# Side-chain swaps in a minibinder against a Streptomyces immunity protein

Target, immunity protein 10 of a Streptomyces polymorphic toxin system: MSAETFLFRFVGGEFAALDVELFRRVVEPYVVAGDPDLGEVLLRAEDGGTAEVDVRGGGADDPAYLTVTHISRGAALDVVVRLAETLGAVVLPVGCPALLFREEQRRHLPSALRETALVVPPTGAAVGEAIARS

Starting minibinder, 77 residues: MDEILEEAIKLAEEVIRNAGEMTKKDVLDELYRRVHEAAKSMGLEKYTKKTTVEALVNFAINFFMKRKKDHSYKNLR

Folding the sequences together gives this model.
Amino acid sequence: MSAETFLFRFVGGEFAALDVELFRRVVEPYVVAGDPDLGEVLLRAEDGGTAEVDVRGGGADDPAYLTVTHISRGAALDVVVRLAETLGAVVLPVGCPALLFREEQRRHLPSALRETALVVPPTGAAVGEAIARS
Amino acid sequence: MDEILEEAIKLAEEVIRNAGEMTKKDVLDELYRRVHEAAKSMGLEKYTKKTTVEALVNFAINFFMKRKKDHSYKNLR
């Protein structure tokens, strides 16, 4: 993964805030560096793979979203995907269609993303394959 | 959100096509400025916040790069 991957939540075609407290709880077992309270963490998964996660936004009228970089294949990507599913986020890798886990998420996307979005199983393998094919 | 996102996509295309020797930081800074100005001119106050502008720019770049698989845009990689 040489590019950023964004995790965004949408409601009614608009940005909606991710639950930052839920983010902290989901990533806590995997944090090996950084500070979850500041929204900057390095995660390490069971196979030793890693991912860097940053929380952006979260102020008034400034909905929180996540950026994820340097994601190892394997267990680290599984953690990122489970995080996205738990938060109700769509996965938006640079250069890839928006990746959804359920078809009902499509109607909440902005128009520009809606037609091309792909519904994939909520697994690292499926997301990884979708990124590779794009 | 659709109107400002469409404008951000157009601005991303313009800046990236004309980037020449601009660094990734220079491209991003220019897009932040232009998208912020566009949001202001459209009266869309909620889209003028710094992190929202950054999100719009990142969307726009993602969308543009999806349509273009040309490695000549290396300053965004």

The binder's third helix lies across a hydrophobic target patch that includes Phe8, Phe15, Leu92 and Leu113, bordered by acidic Glu14 and Asp62. The binder's N-terminus sits beside target Phe10 and Pro110.

All structures and outcomes here come from computation, not from measurement. Each trial is compared with the reference, the best design so far.

## T51V, N58P and K66V

Q: In binder helix 3, Thr51 touches target Gly57 and hydrogen-bonds to Asp62, Asn58 meets target Phe6, and Lys66 meets target Gly95 and Pro97. Would the T51V, N58P, K66V variant be preferred over the reference?

A: No, the reference is predicted to bind better. The variant cannot be placed reliably. Proline may disrupt the helix, but no swap is isolated.

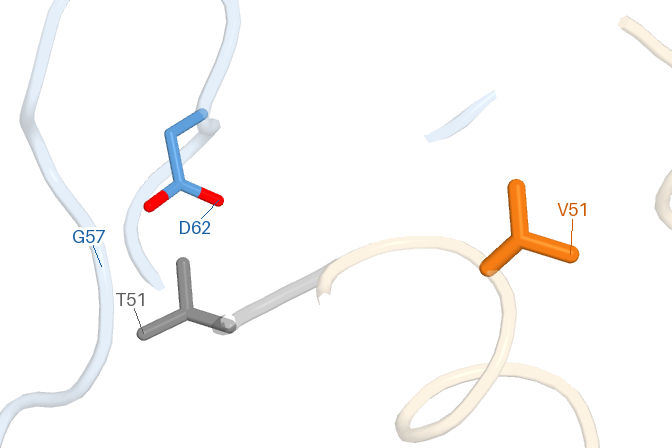
T51V overlaid on the earlier pose near target Gly57 and Asp62, with the old side chain gray, the new orange and target residues blue. Throughout, dashed lines are the polar contacts of just the one model drawn; the discussion ignores those that don't recur across predictions.

## K49S

Q: Binder loop residue Lys49 grazes target Asp61 and Asp62. Is the K49S variant a stronger or weaker binder?

A: Neither, it is modelled about on par. Serine hydrogen-bonds to target Asp62, perhaps gaining little over bonding to water.

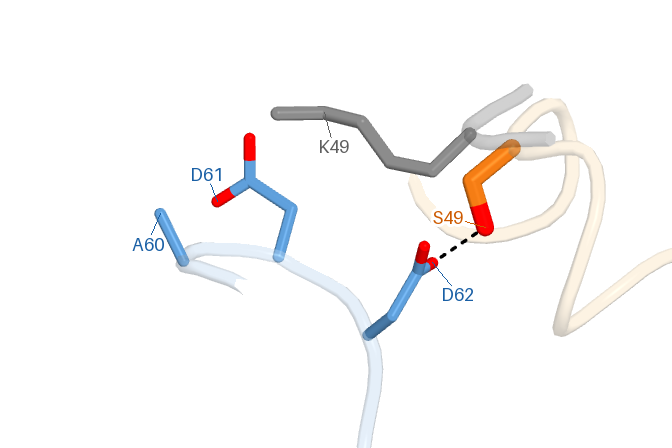
K49S beside target Ala60, Asp61 and Asp62.

## M1V

Q: Binder Met1 nestles against target Phe10, Glu14, Phe15 and Pro110. Does M1V improve binding?

A: No, predicted binding worsens, and the pose is uncertain. Short, branched valine probably cannot match methionine's reach.

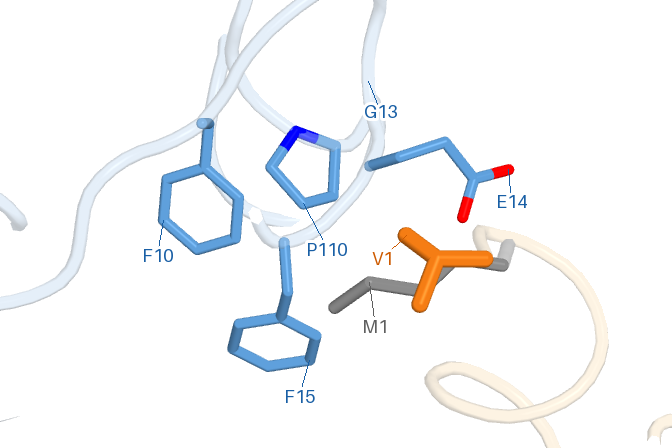
M1V among target Phe10, Glu14, Phe15 and Pro110.

## I9V

Q: Consider I9V in binder helix 1, where Ile9 just brushes target Ala112. Does it raise, lower or preserve binding?

A: It preserves predicted binding. Valine makes no lasting target contact and some helix 3 packing drops away, apparently at little cost.

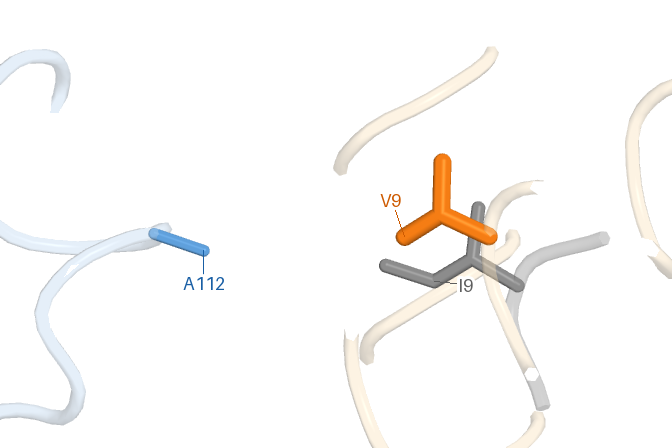
I9V near target Ala112.

## F63L

Q: Phe63, in binder helix 3, rests on target Ala112. Would the F63L variant be preferred?

A: No, neither is expected to bind better. Leucine touches target Ala112 and Leu113, while binder Phe59 loses Leu113, possibly an even trade.

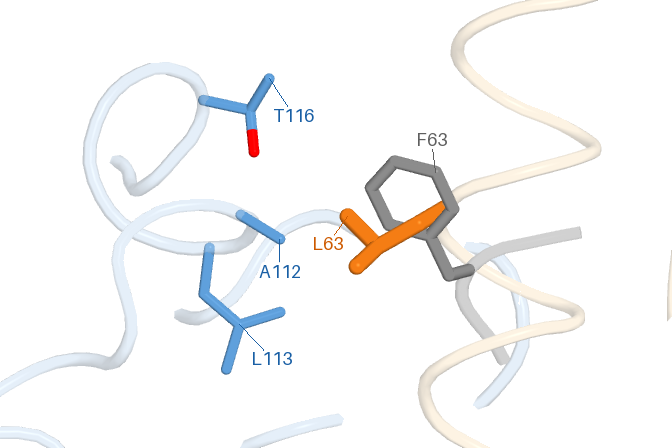
F63L with target Ala112, Leu113 and Thr116.

## I9F

Q: Binder Ile9 scarcely reaches target Ala112. Is the bulkier I9F variant stronger or weaker?

A: Neither, by prediction. The ring presses on target Ala112, but binder Phe63 loses that contact. Position 9 seems tolerant of different hydrophobic sizes.

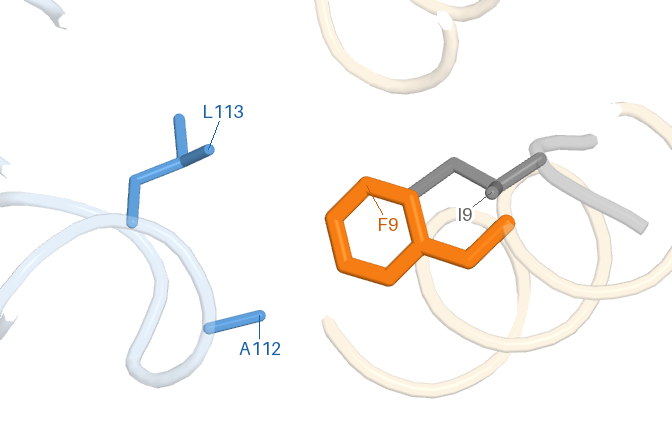
I9F beside target Ala112 and Leu113.

## Y47R, T51R and K69S

Q: Binder Tyr47 and Thr51 hydrogen-bond to target Glu14 and Asp62 respectively, and binder loop residue Lys69 skims target Ser134. Does combining Y47R, T51R and K69S improve binding?

A: No, computed binding is worse, with no dependable pose. The arginines may fit poorly despite nearby acids, though blame cannot be assigned to one swap.

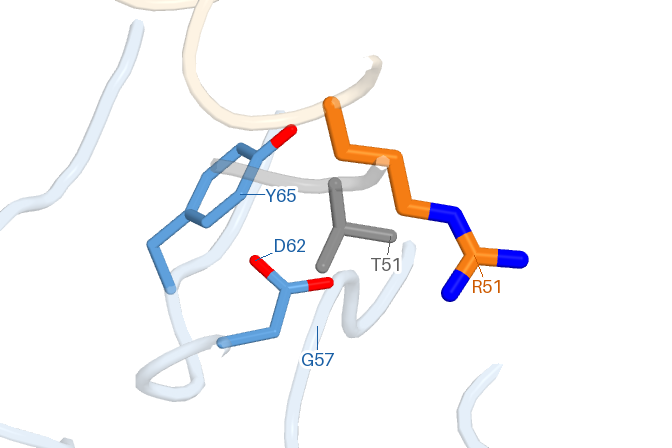
T51R near target Gly57, Asp62 and Tyr65.

## N58S

Q: Binder Asn58 leans on target Phe6. Does N58S raise, lower or preserve binding?

A: It preserves it in the model. Serine still touches Phe6, suggesting that a smaller polar residue suffices.

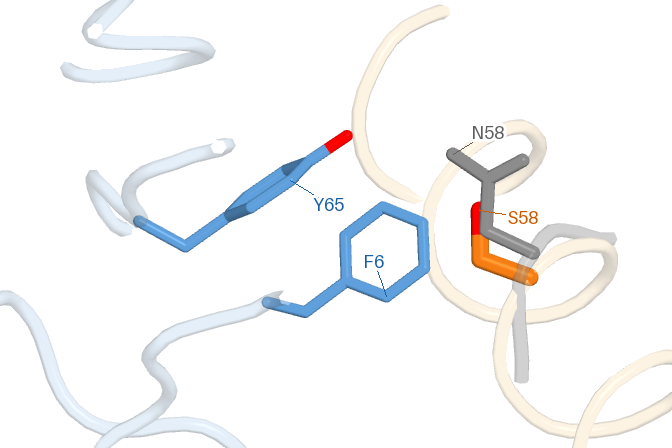
N58S with target Phe6 and Tyr65.

## F59V

Q: Midway along binder helix 3, Phe59 contacts target Phe8, Phe10, Phe15, Leu92 and Leu113. Would the F59V variant be preferred?

A: Yes, it is predicted to bind far better and replaces the starting design as the reference. Valine keeps those partners except Phe10, and binder Phe63 now reaches target Leu113. The ring was probably too bulky for the helix to settle.

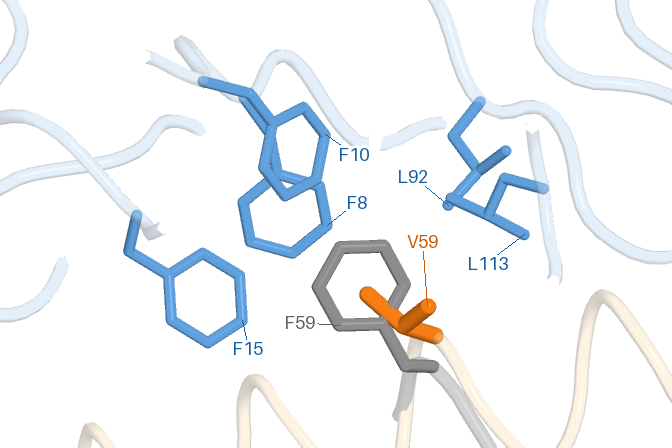
F59V among target Phe8, Phe10, Phe15, Leu92 and Leu113.

## M1I

Q: Binder Met1 still touches target Phe10, Glu14, Phe15 and Pro110. Is the M1I variant stronger or weaker?

A: Weaker, by prediction. Isoleucine retains the backbone hydrogen bond to target Glu14 but trades Phe10 for Gly13. As with valine, branching near the backbone may fit poorly.

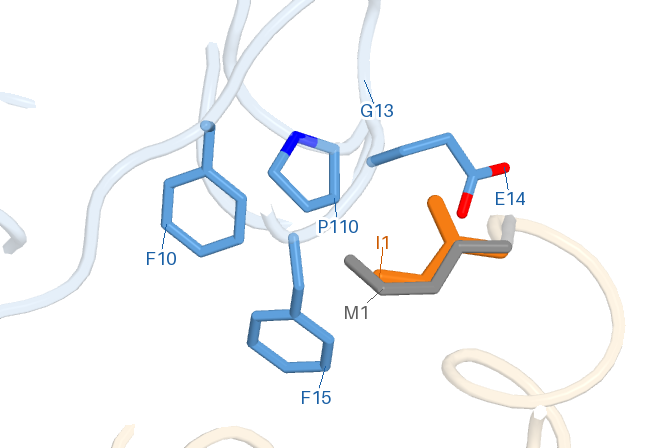
M1I among target Phe10, Gly13, Glu14, Phe15 and Pro110.

## T52A, A55G and K69G

Q: In binder helix 3, Thr52 touches target Phe15 and hydrogen-bonds to Asp62, while Ala55 meets target Phe8, Phe15 and Tyr65. Binder Lys69 has no consistent partner. Does combining T52A, A55G and K69G improve binding?

A: No, modelled binding worsens. Ala52 and Gly55 hardly reach their former partners, and Gly69 remains unengaged. Lost contacts and glycine's flexibility could both contribute.

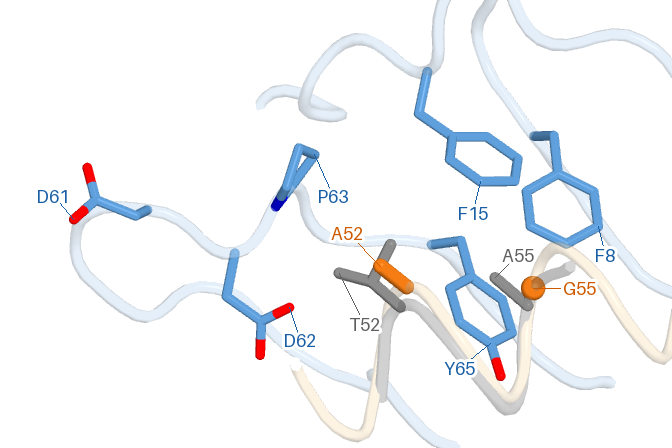
A55G and T52A near target Phe8, Phe15, Asp62 and Tyr65.

## V59Y

Q: Binder Val59 sits against target Phe8, Phe15, Leu92 and Leu113. Does V59Y raise, lower or preserve binding?

A: It lowers predicted binding sharply, leaving no trustworthy pose. Tyrosine likely restores the crowding and adds a hydroxyl that is costly to bury.

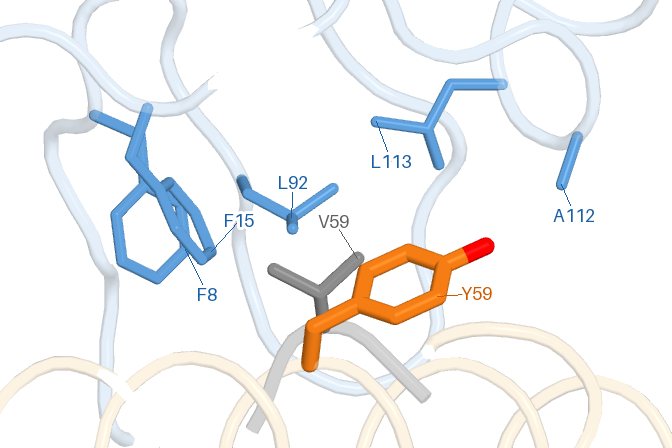
V59Y among target Phe8, Phe15, Leu92 and Leu113.

## L5R

Q: Leu5, in binder helix 1, lies against target Pro110. Would the L5R variant be preferred?

A: No, the reference is expected to bind far better. The variant's placement is unresolved, but a long, charged side chain plausibly disrupts this nonpolar contact.

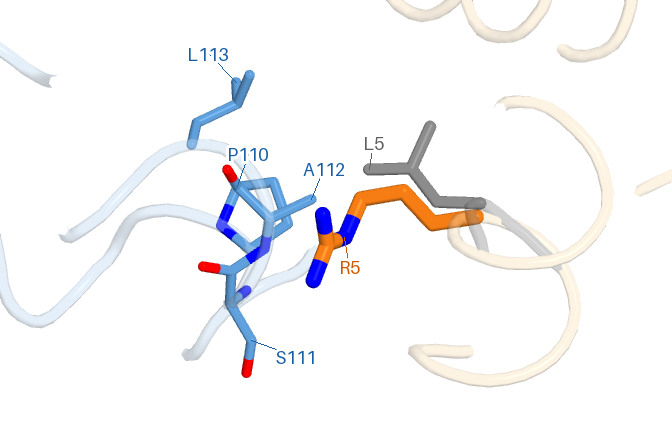
L5R overlaid on the earlier pose near target Pro110, Ser111, Ala112 and Leu113.

## K74L

Q: Lys74, in binder helix 4, has no persistent target contact. Is the K74L variant stronger or weaker?

A: Stronger in the model, so it becomes the reference. Leucine only grazes target Val94, while binder Asn62 gains packing there and a hydrogen bond to the backbone of target Gly95. The benefit may be partly indirect.

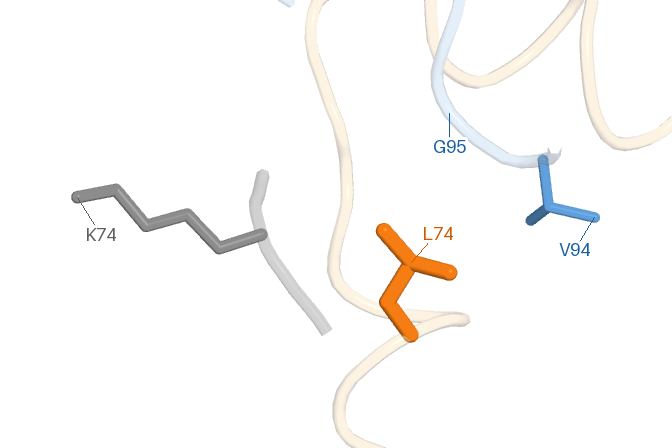
K74L near target Val94 and Gly95, with the old binder overlaid on the new pose.

## N62V

Q: Asn62, in binder helix 3, touches target Leu92 and Val94 and hydrogen-bonds to the backbone of Pro93, Gly95 and Cys96. Does N62V improve binding?

A: No, predicted binding is worse. Valine meets target Phe6, Leu92 and Val94, but that packing apparently fails to repay the lost hydrogen bonds in this design.

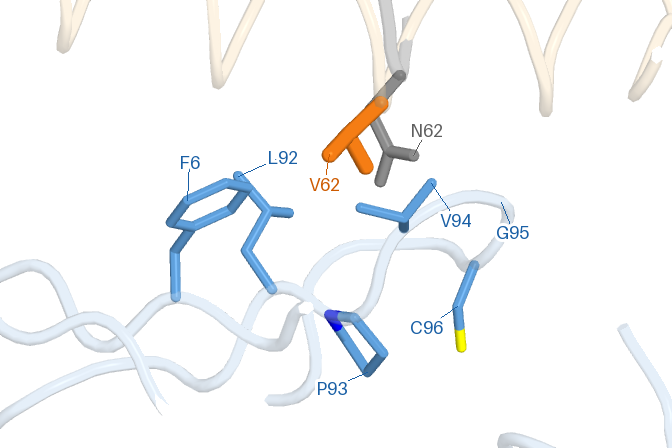
N62V beside target Phe6 and Leu92 through Cys96.

## K66V

Q: Binder Lys66 now lies along target Cys96 and Pro97. Does K66V alone raise, lower or preserve binding?

A: It raises computed binding and joins the reference. Valine keeps both partners and adds target Thr116, suggesting that a compact nonpolar group suits this spot. The earlier combination containing it may have suffered from its other swaps or its different background.

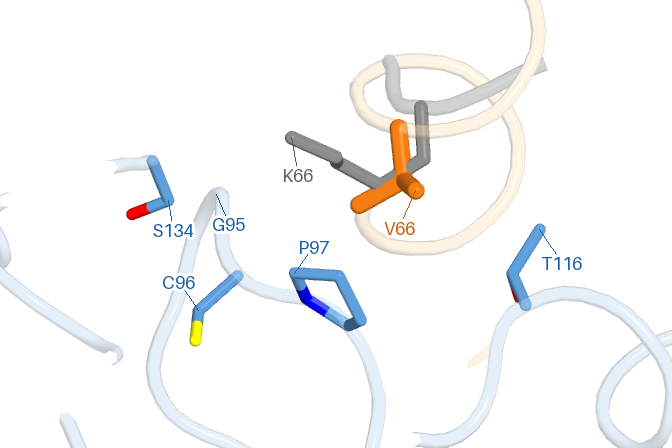
K66V with target Cys96, Pro97 and Thr116.

## T52R, N62V and F63A

Q: Binder Thr52 hydrogen-bonds to target Asp62, binder Asn62 to the backbone around target Gly95, and binder Phe63 covers target Ala112 and Leu113. Would the T52R, N62V, F63A variant be preferred?

A: Yes, it is predicted to bind better, and all three swaps are kept. Arg52 forms a salt bridge with target Asp62, touches Phe15 and Pro63, and hydrogen-bonds to Pro63's backbone. Val62 retains target Leu92 and Val94, while Ala63 merely brushes target Leu113. Since N62V alone was unfavorable, the arginine may compensate, but F63A or the altered background could also matter.

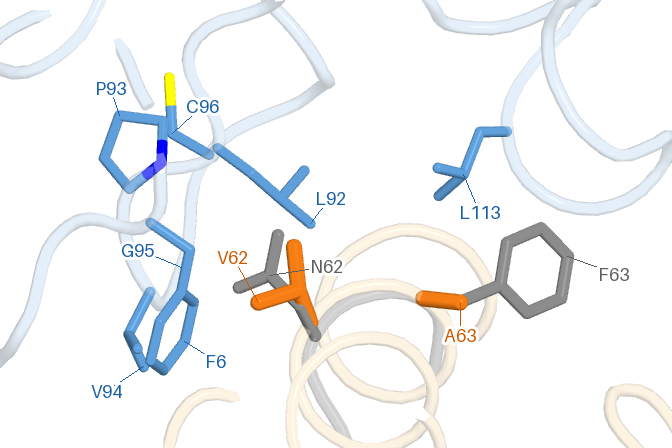
N62V and F63A near target Leu92, Val94 and Leu113.

## What the target wants

The best design overall carries T52R, F59V, N62V, F63A, K66V and K74L, and is predicted to bind far better than the start.

Its sequence: MDEILEEAIKLAEEVIRNAGEMTKKDVLDELYRRVHEAAKSMGLEKYTKKTRVEALVNVAIVAFMVRKKDHSYLNLR

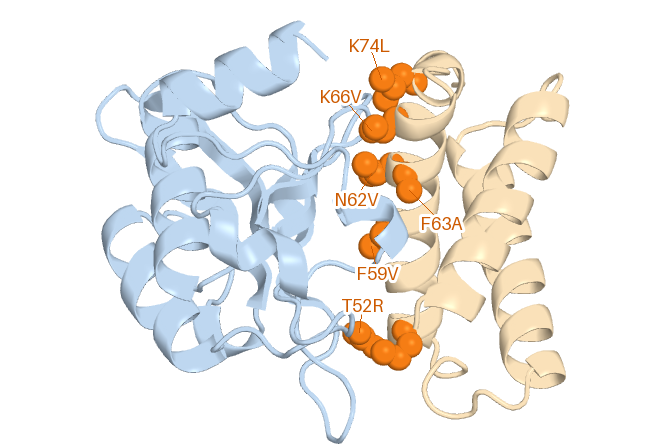
The final complex, with the target pale blue, the binder pale orange and side chains that differ from the start as orange spheres.

The predictions favor compact nonpolar side chains along binder helix 3: above all Val59 against target Phe8, Leu92 and Leu113, then Val66 by target Pro97, and probably Ala55. Around these, they favor binder Met1 and Leu5 near target Pro110, and binder Leu74 near target Val94.

The favored design meets target Glu14 with binder Lys46 and Tyr47, and target Asp62 with binder Thr51 and Arg52, though none was tested alone. At binder position 62, hydrogen-bonding asparagine beats valine in the only direct comparison. Binder positions 9, 49 and 63 appear tolerant.

In the binder, the predictions disfavor aromatic bulk at 59, valine or isoleucine at 1, and arginine at 5. Proline and glycine within helix 3 also look risky, although that evidence comes only from combined swaps.